Target, a Ricin B lectin domain-containing protein from Chromobacterium: MGFSSTSYFITSAYFPDYAIVADDSIRGARLSLQPFQNNFAALFNIDFDRGLFALATSGNQLVIAANEVADGSPLQLDLLPEPALPNQRWDVFSQPGDIVCLADRALAFGFGMEKIFPPTLRLRKLHPGRPPMWILRPMTVPGG

Starting minibinder: MRKEEYEKKFKEFDELMEKLKKLEGNLSPEEKDEREYLLEMVYTYMAFIGLLSIPFSPEAEKYYFKLAEEELKEYEERVKKLER

Predicted starting complex, target first:
């Protein structure tokens, strides 16, 4: 049990140069899709047993959460309560390529249709036939 | 690349989204699956159009905008098949 020793980028399956990035390392900060190369605000430590995504630069104190569990609602960083609540817990296994909300399994990570970019990370309704949206890419240590 | 080029591409995908929404009837099970797939892909490209204006590589920007142009043409053809 516990957060992964390796950090992950949560990259777009269709635009692999882009990943989920925290706009700031504070409670309430929004998240958005941005280029992730050399961007430590794109690194998340994952607790796979509890379904938690903690911002690595926050020392695992801030996790991705849905304060409003509804289609289109923004996601943000929030403090990790004890015990963790369903609106801060995510399932990455039952629908490969989607990151599903445990507070409402009809909802998953998605993004908003804003005219001002970058797109914000939001809850979006899962539909039959929805293509995979996300790839969890472990940060590789310099190899070679 | 200029802001109006991105806005035009966004509008083109949005128009295709509206055509797909209107097709909700009298589709075979196979056509319903195709419609759902196309809805998600068109939505995906609409959401990512703005990301192409955030510069990190001029070469990547060109590549992804060209990809969006090619995918739009493909999706337009697939929507036409559903409309028949």
């Amino acid at each position: 049990m516990g957060f992964s020793s390796t950090s992950y980028f949560i990259t777009s399956a269709y635009f692999p140069d882009y990943a989920i990035v925290a706009d700031d390392s504070i409670r309430g900060a929004r998240l958005s899709l941005q280029p992730f190369q050399n961007n430590f605000a794109a690194l998340f430590n994952i607790d796979f047993d509890r379904g938690l995504f903690a911002l690595a630069t926050s020392g695992n104190q801030l996790v991705i959460a849905a304060n409003e569990v509804a289609d289109g609602s923004p996601l943000q960083l929030d403090l990790l309560p004890e015990p963790a609540l369903p609106n801060q817990r995510w399932d990455v296994f039952s629908q490969p390529g989607d990151i599903v909300c445990l507070a409402d399994r009809a909802l998953a990570f998605g993004f908003g249709m804003e005219k001002i970019f970058p797109p914000t990370l939001r809850l979006r309704k899962l539909h039959p036939g929805r293509p995979p949206m996300w790839i969890l890419r472990p940060m590789t240590v310099p190899g070679g | 690349m200029r802001k109006e080029e991105y806005e035009k591409k966004f509008k083109e995908f949005d128009e295709l989204m509206e055509k797909l929404k209107k097709l909700e009837g009298n589709l075979s099970p196979e056509e319903k699956d195709e419609r759902e797939y196309l809805l998600e892909m068109v939505y995906t490209y609409m959401a990512f159009i703005g990301l192409l204006s955030i510069p990190f590589s001029p070469e990547a920007e060109k590549y992804y905008f060209k990809l969006a142009e090619e995918e739009l043409k493909e999706y337009e053809e697939r929507v036409k098949k559903l409309e028949r």

Every structure and binding outcome here was computed, not measured.

Threonine 44 to leucine with phenylalanine 56 to aspartate gave much tighter computed binding. The starting design had no reliable placement, but Leu44, on the binder's second helix, now sat against target Phe15, Phe111 and Pro119. Asp56, in a binder loop, only grazed target Pro35. A greasy side chain meeting a nonpolar patch was the likely explanation, although neither substitution was tested alone. This variant became the parent.

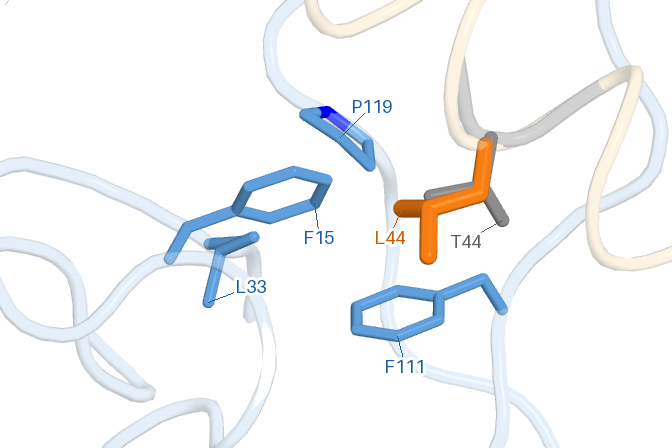
Threonine 44 to leucine near target Phe15, Phe111 and Pro119, with the old binder overlaid on the new pose (old side chain gray, new orange, target residues blue). These views use one predicted model apiece and draw its polar contacts as dashes; a bond that most other predictions lack is treated as absent in the text.

With phenylalanine 48 to tryptophan and leucine 51 to serine, predicted binding moved downward. On the second helix, Trp48 kept target Phe15 and Tyr18 and added Phe117, while position 51 moved from target Tyr18 to Phe117. Binder Ala47 lost target Pro119. Either the bulkier ring or the small polar serine may have disturbed the fit.

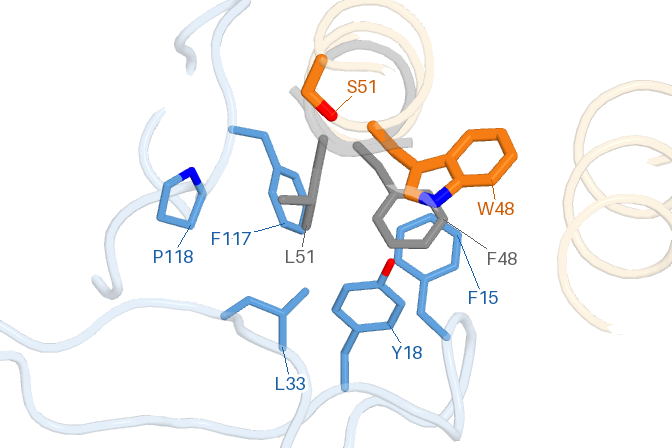
Phenylalanine 48 to tryptophan and leucine 51 to serine, with target Phe15, Tyr18 and Phe117.

Introducing glutamate 36 to aspartate had essentially no effect on modelled binding, and the parent was kept. The shorter acid gave up a salt bridge from the second helix to target Lys125 and merely brushed Lys125 and His127, suggesting that the bridge contributed little.

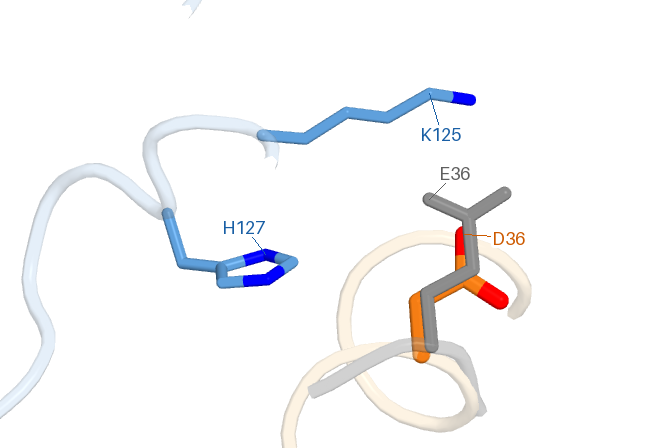
Glutamate 36 to aspartate beside target Lys125 and His127.

Aspartate 33 to threonine with leucine 51 to phenylalanine was predicted to be strongly destabilizing for binding. Early in the second helix, Asp33 had hydrogen-bonded to target His127 and paired with target Arg130; uncharged threonine only rested against His127. Phe51 exchanged target Tyr18 for Phe117, and binder Glu34 and Glu36 lost their salt bridges. Poorer charge pairing may have contributed.

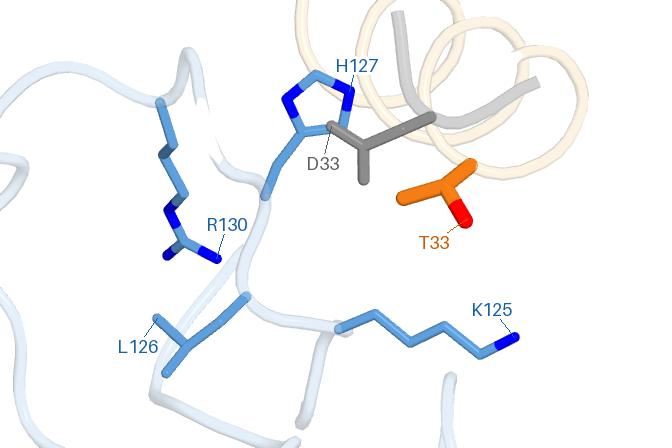
Aspartate 33 to threonine with target Lys125, His127 and Arg130.

For leucine 51 to arginine, the computed outlook was positive, and this variant became the parent. Arg51 lay against target Phe117 instead of Tyr18. Arginine suits aromatic surfaces, but serine and phenylalanine had made the same switch, so that contact alone did not explain the gain. Farther away, binder Tyr37 gained target Pro131 and Met133, while binder Asp33 and Glu34 lost their bridges to target Arg130.

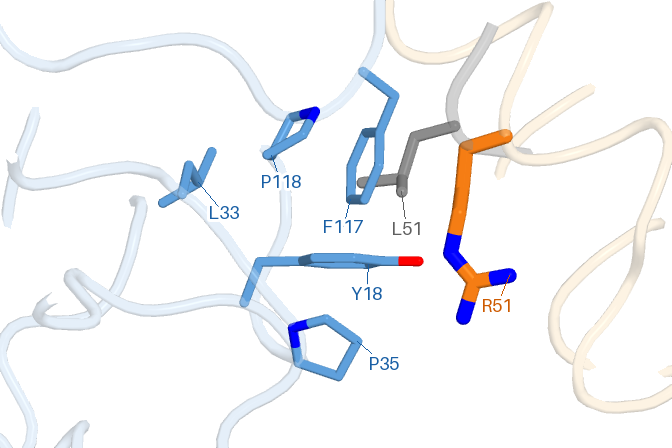
Leucine 51 to arginine among target Tyr18, Pro35 and Phe117.

The prediction for glutamate 36 to tyrosine with methionine 41 to glutamine was greatly impaired binding. Position 36 still only skimmed target Met113, and position 41, also on the second helix, still met target Tyr14. The cost may have been indirect: binder Tyr37 left target Pro131 and Met133, and binder Glu40 lost its salt bridge to target Arg130.

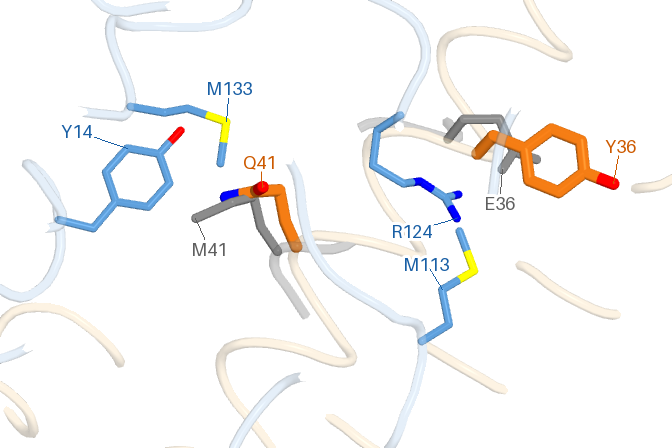
Glutamate 36 to tyrosine and methionine 41 to glutamine, with target Tyr14, Met113 and Arg124.

Phenylalanine 48 to valine gave weaker computed binding. The ring had reached target Phe15, Tyr18, Leu33, Phe117 and Pro119, whereas valine reached only Phe15. Binder Ala47 picked up target Pro119, apparently too little to replace the lost hydrophobic coverage.

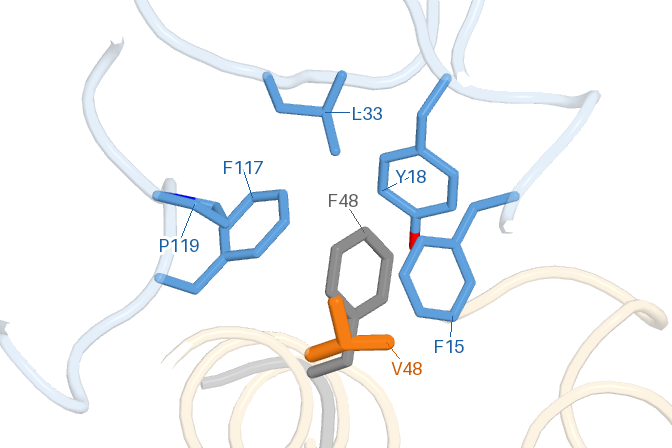
Phenylalanine 48 to valine with target Phe15, Tyr18, Leu33, Phe117 and Pro119.

With aspartate 33 to asparagine and leucine 44 to isoleucine, predicted binding fell sharply. Asn33 kept a backbone hydrogen bond with target His127 but replaced the salt bridge to target Lys125 with a hydrogen bond. Ile44, branched closer to the backbone, kept target Phe15 and Phe111 but missed Pro119. The lost charge, the altered shape or both could have been responsible.

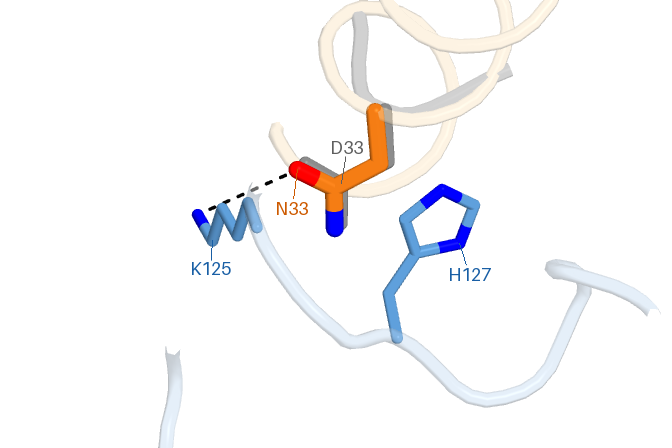
Aspartate 33 to asparagine beside target Lys125 and His127.

Introducing glycine 50 to glutamate left modelled binding about the same, and it was not retained. Glycine had made no lasting contact from the second helix, while glutamate hydrogen-bonded to the backbone of target Phe117. Other changes may have offset this: binder Asp33 traded target Lys125 for Arg130, and binder Tyr37 lost target Pro131.

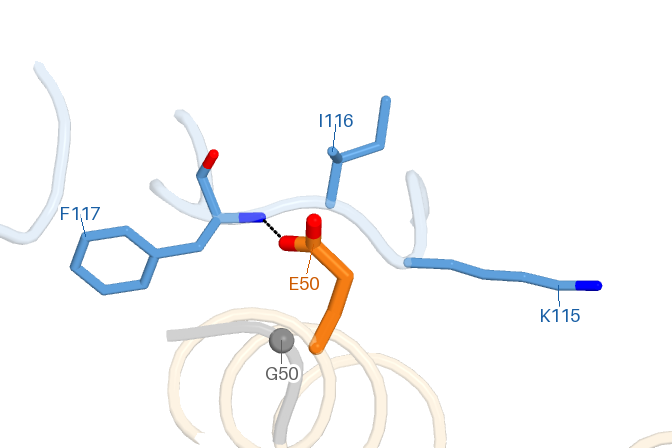
Glycine 50 to glutamate near target Lys115, Ile116 and Phe117.

Tyrosine 45 to phenylalanine with aspartate 56 to alanine was predicted to be neutral, so the parent stood. On the second helix, Phe45 kept target Phe15 and added Tyr14, while position 56 lost its faint contact with target Tyr18. Neither the hydroxyl nor the loop's acid appeared essential.

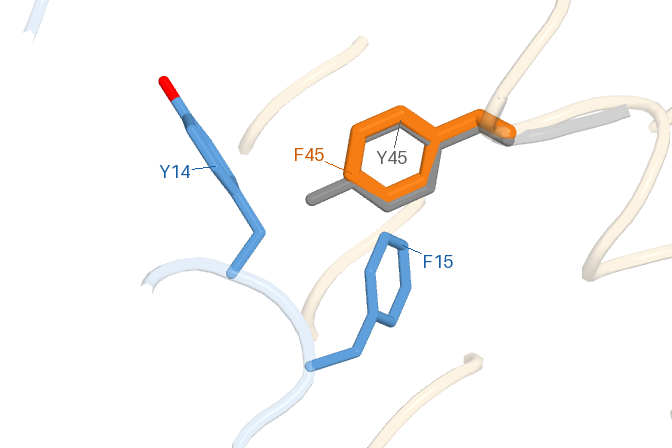
Tyrosine 45 to phenylalanine with target Tyr14 and Phe15.

For glutamate 36 to methionine with leucine 44 to serine, the computed outlook was strongly negative. The binder could no longer be placed reliably. Glu36 had only grazed target Met113, whereas Leu44 had nestled against target Phe15, Phe111 and Pro119. A small polar residue in that patch was the likelier cause, though it was not isolated.

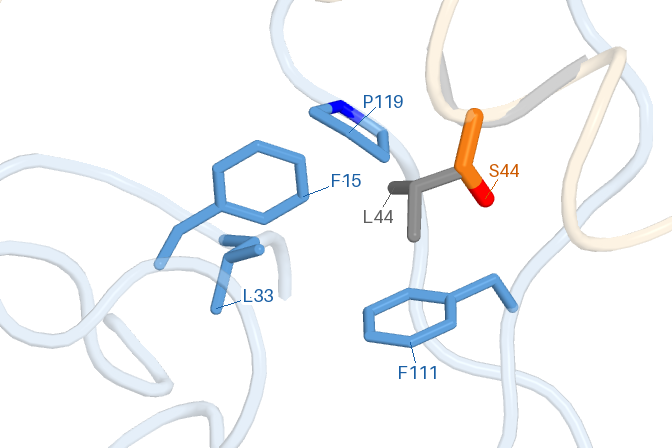
Leucine 44 to serine, overlaid on the parent's pose, with target Phe15, Phe111 and Pro119.

The prediction for glutamate 40 to lysine with phenylalanine 48 to glycine was severely impaired binding, with no dependable pose. Glu40 had hydrogen-bonded to the backbone of target Phe111, lain against Arg124 and paired with Arg130, a setting likely to repel lysine. Glycine removed the aromatic contacts at position 48 and tends to loosen helices. Either might have sufficed.

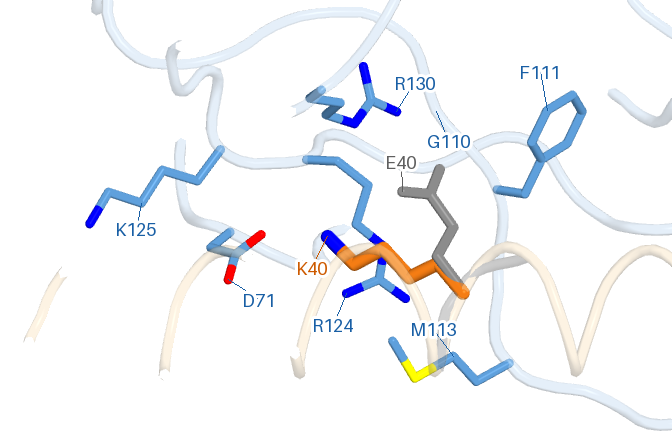
Glutamate 40 to lysine, overlaid on the parent's pose, with target Phe111, Arg124 and Arg130.

Alanine 47 to tyrosine gave much weaker computed binding. Alanine's methyl group had fitted against Lys115 and Ile116 in a target loop, and with tyrosine no convincing complex emerged. The second helix probably ran too close to this loop to admit a large ring.

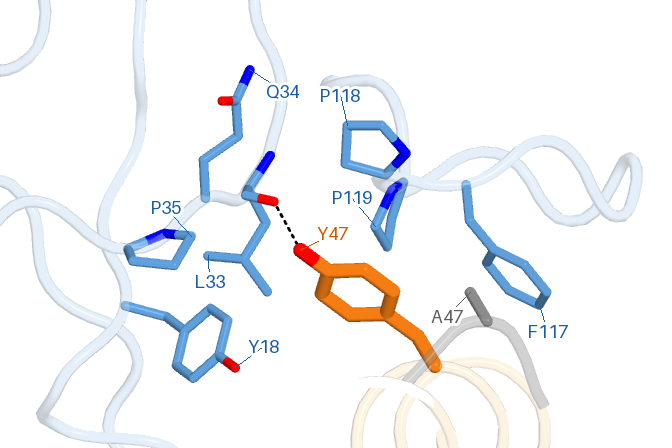
Alanine 47 to tyrosine with target Tyr18, Leu33, Phe117 and Pro119.

With phenylalanine 48 to valine and alanine 60 to serine, predicted binding rose, and both passed into the parent. Val48 touched target Phe15 and Tyr18, covering less than the ring had. On the third helix, Ser60 hydrogen-bonded to target Asp17, where alanine had made no consistent contact. Because valine alone had hurt the same parent, the gain pointed to serine, plausibly through that new bond.

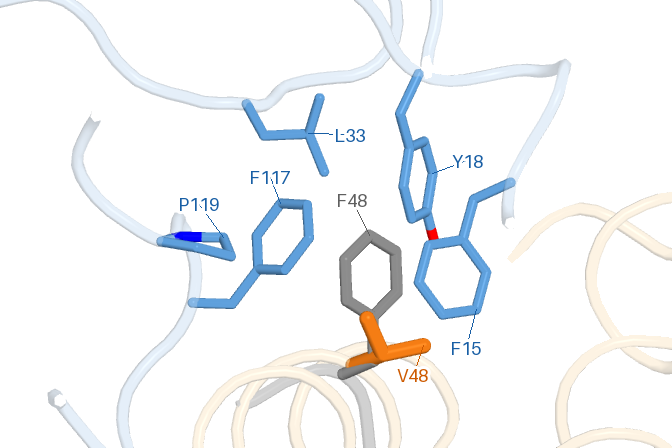
Phenylalanine 48 to valine among target Phe15, Tyr18, Phe117 and Pro119.

Introducing glutamate 36 to tryptophan and serine 60 to histidine greatly impaired modelled binding. Trp36 made fuller contact with target Met113, and His60 still hydrogen-bonded to target Asp17, so the direct contacts did not explain the drop. Binder Tyr37 and Met41 both lost target Met133, hinting that the added bulk shifted the fit.

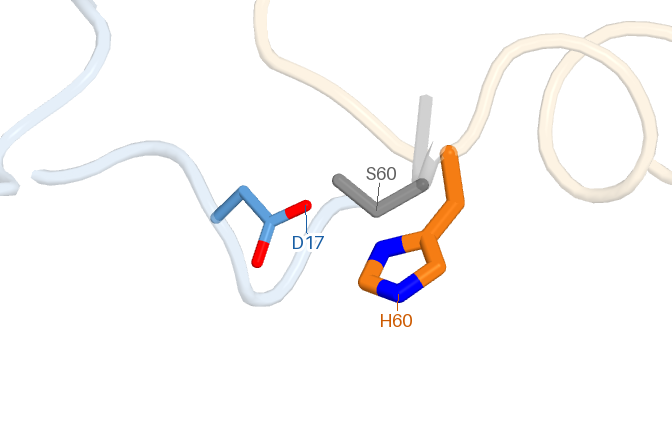
Serine 60 to histidine beside target Asp17.

Leucine 44 to alanine was predicted to destabilize binding. Alanine retained target Phe15 and Phe111 but fell short of Pro119, and binder Tyr37 lost target Met133. This single substitution suggested that the patch needed leucine's reach as well as a nonpolar surface.

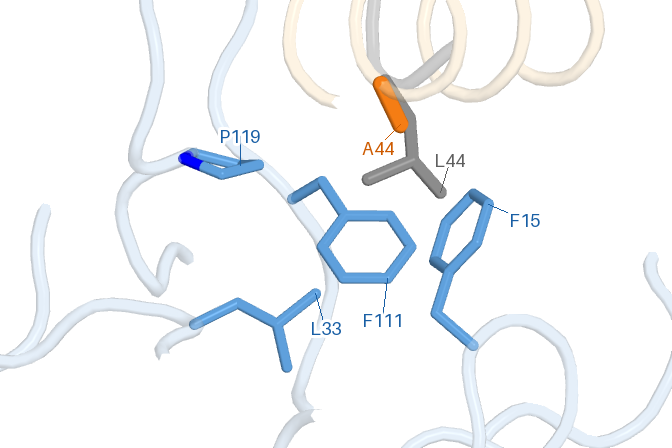
Leucine 44 to alanine with target Phe15, Phe111 and Pro119.

For glutamate 36 to tyrosine with glutamate 61 to serine, the computed outlook was negative. Position 36 remained at the fringe of target Met113. On the third helix, Glu61 had leaned on and hydrogen-bonded to target Tyr18, despite the nearby negative charge of target Asp17; serine made no lasting contact. Losing Tyr18 may have outweighed any relief of repulsion, though Tyr36 could also have been costly.

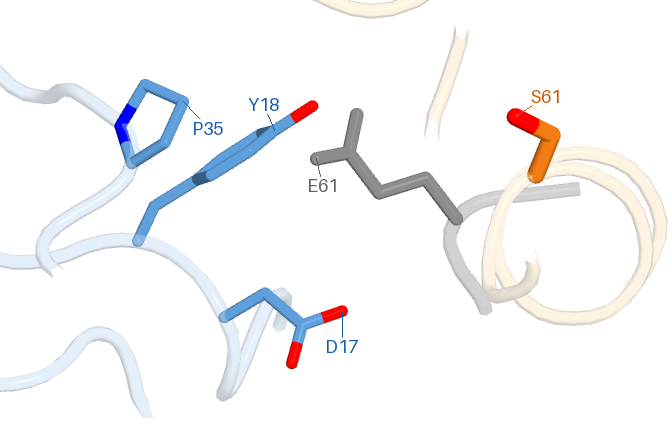
Glutamate 61 to serine near target Asp17, Tyr18 and Pro35.

The prediction for aspartate 14 to glutamate with valine 48 to aspartate was far poorer binding, with no settled placement. Asp14, on the first helix, had formed a salt bridge with target Lys115, and glutamate preserved that charge. The more suspect change was an acid where Val48 had met target Phe15 and Tyr18, since burying a charge is expensive.

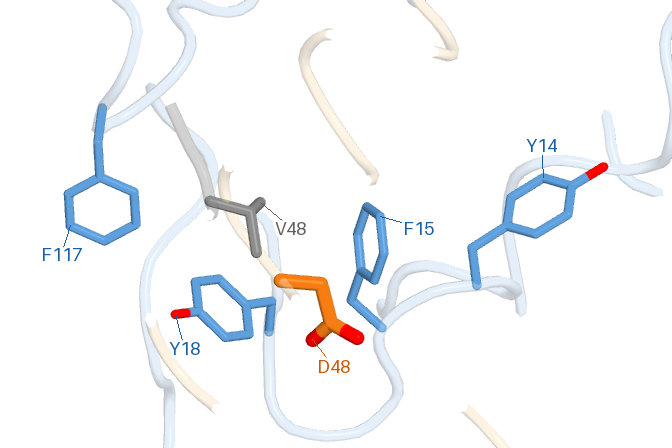
Valine 48 to aspartate with target Tyr14, Phe15, Tyr18 and Phe117.

Tyrosine 37 to glutamine with tyrosine 45 to asparagine gave much weaker computed binding and no trustworthy pose. Tyr37 had hydrogen-bonded to target Tyr14 and lain across Arg130, Pro131 and Met133, while Tyr45 had rested on target Phe15. The smaller amides presumably could not replace those ring surfaces, although their separate costs remained unknown.

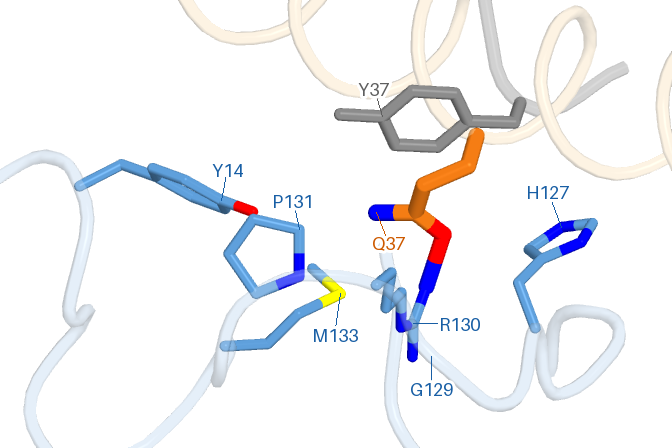
Tyrosine 37 to glutamine among target Tyr14, Arg130, Pro131 and Met133.

The best design carried Leu44, Val48, Arg51, Asp56 and Ser60. It was predicted to bind far better than the start, through a confidently modelled interface.

Its sequence: MRKEEYEKKFKEFDELMEKLKKLEGNLSPEEKDEREYLLEMVYLYMAVIGRLSIPDSPESEKYYFKLAEEELKEYEERVKKLER

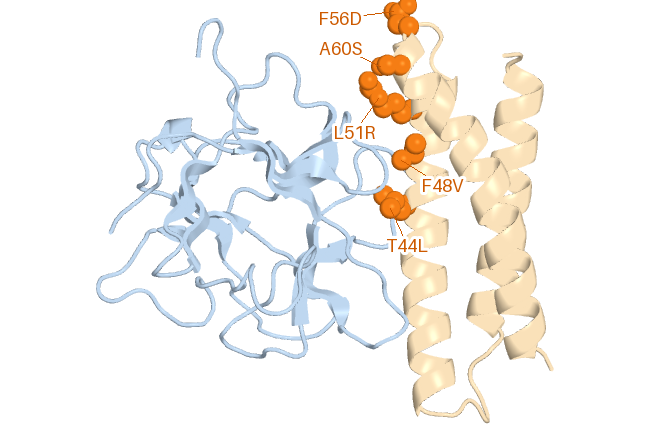
The final complex, with the target pale blue, the binder pale orange and side chains that differ from the start as orange spheres.

The predictions favored a helix presenting a nonpolar face to target Phe15, Tyr18, Phe111 and Pro119. On the binder, that meant leucine at 44, a small residue at 47, an aromatic ring at 45 and a hydrophobic residue at 48. Phenylalanine beat valine at 48 in direct comparison and was never tried with Ser60. Arginine was preferred at 51, where it ultimately hydrogen-bonded to target Tyr18 and lay against Pro35 and Phe117.

Around that core, the favored binder placed Asp33 and Glu40 opposite target Lys125 and Arg130, Tyr37 across target Pro131 and Met133, and Ser60 and Glu61 within hydrogen-bonding reach of target Asp17 and Tyr18. Much of the support for these positions came from paired substitutions and was correspondingly less certain.

The clearest things to avoid were bulk at binder position 47 and shrinking Leu44. Paired substitutions also argued against small polar residues at 44 or 48, removing the acids at 33 or 40, replacing the rings at 37 and 45 with amides, and large side chains at 36.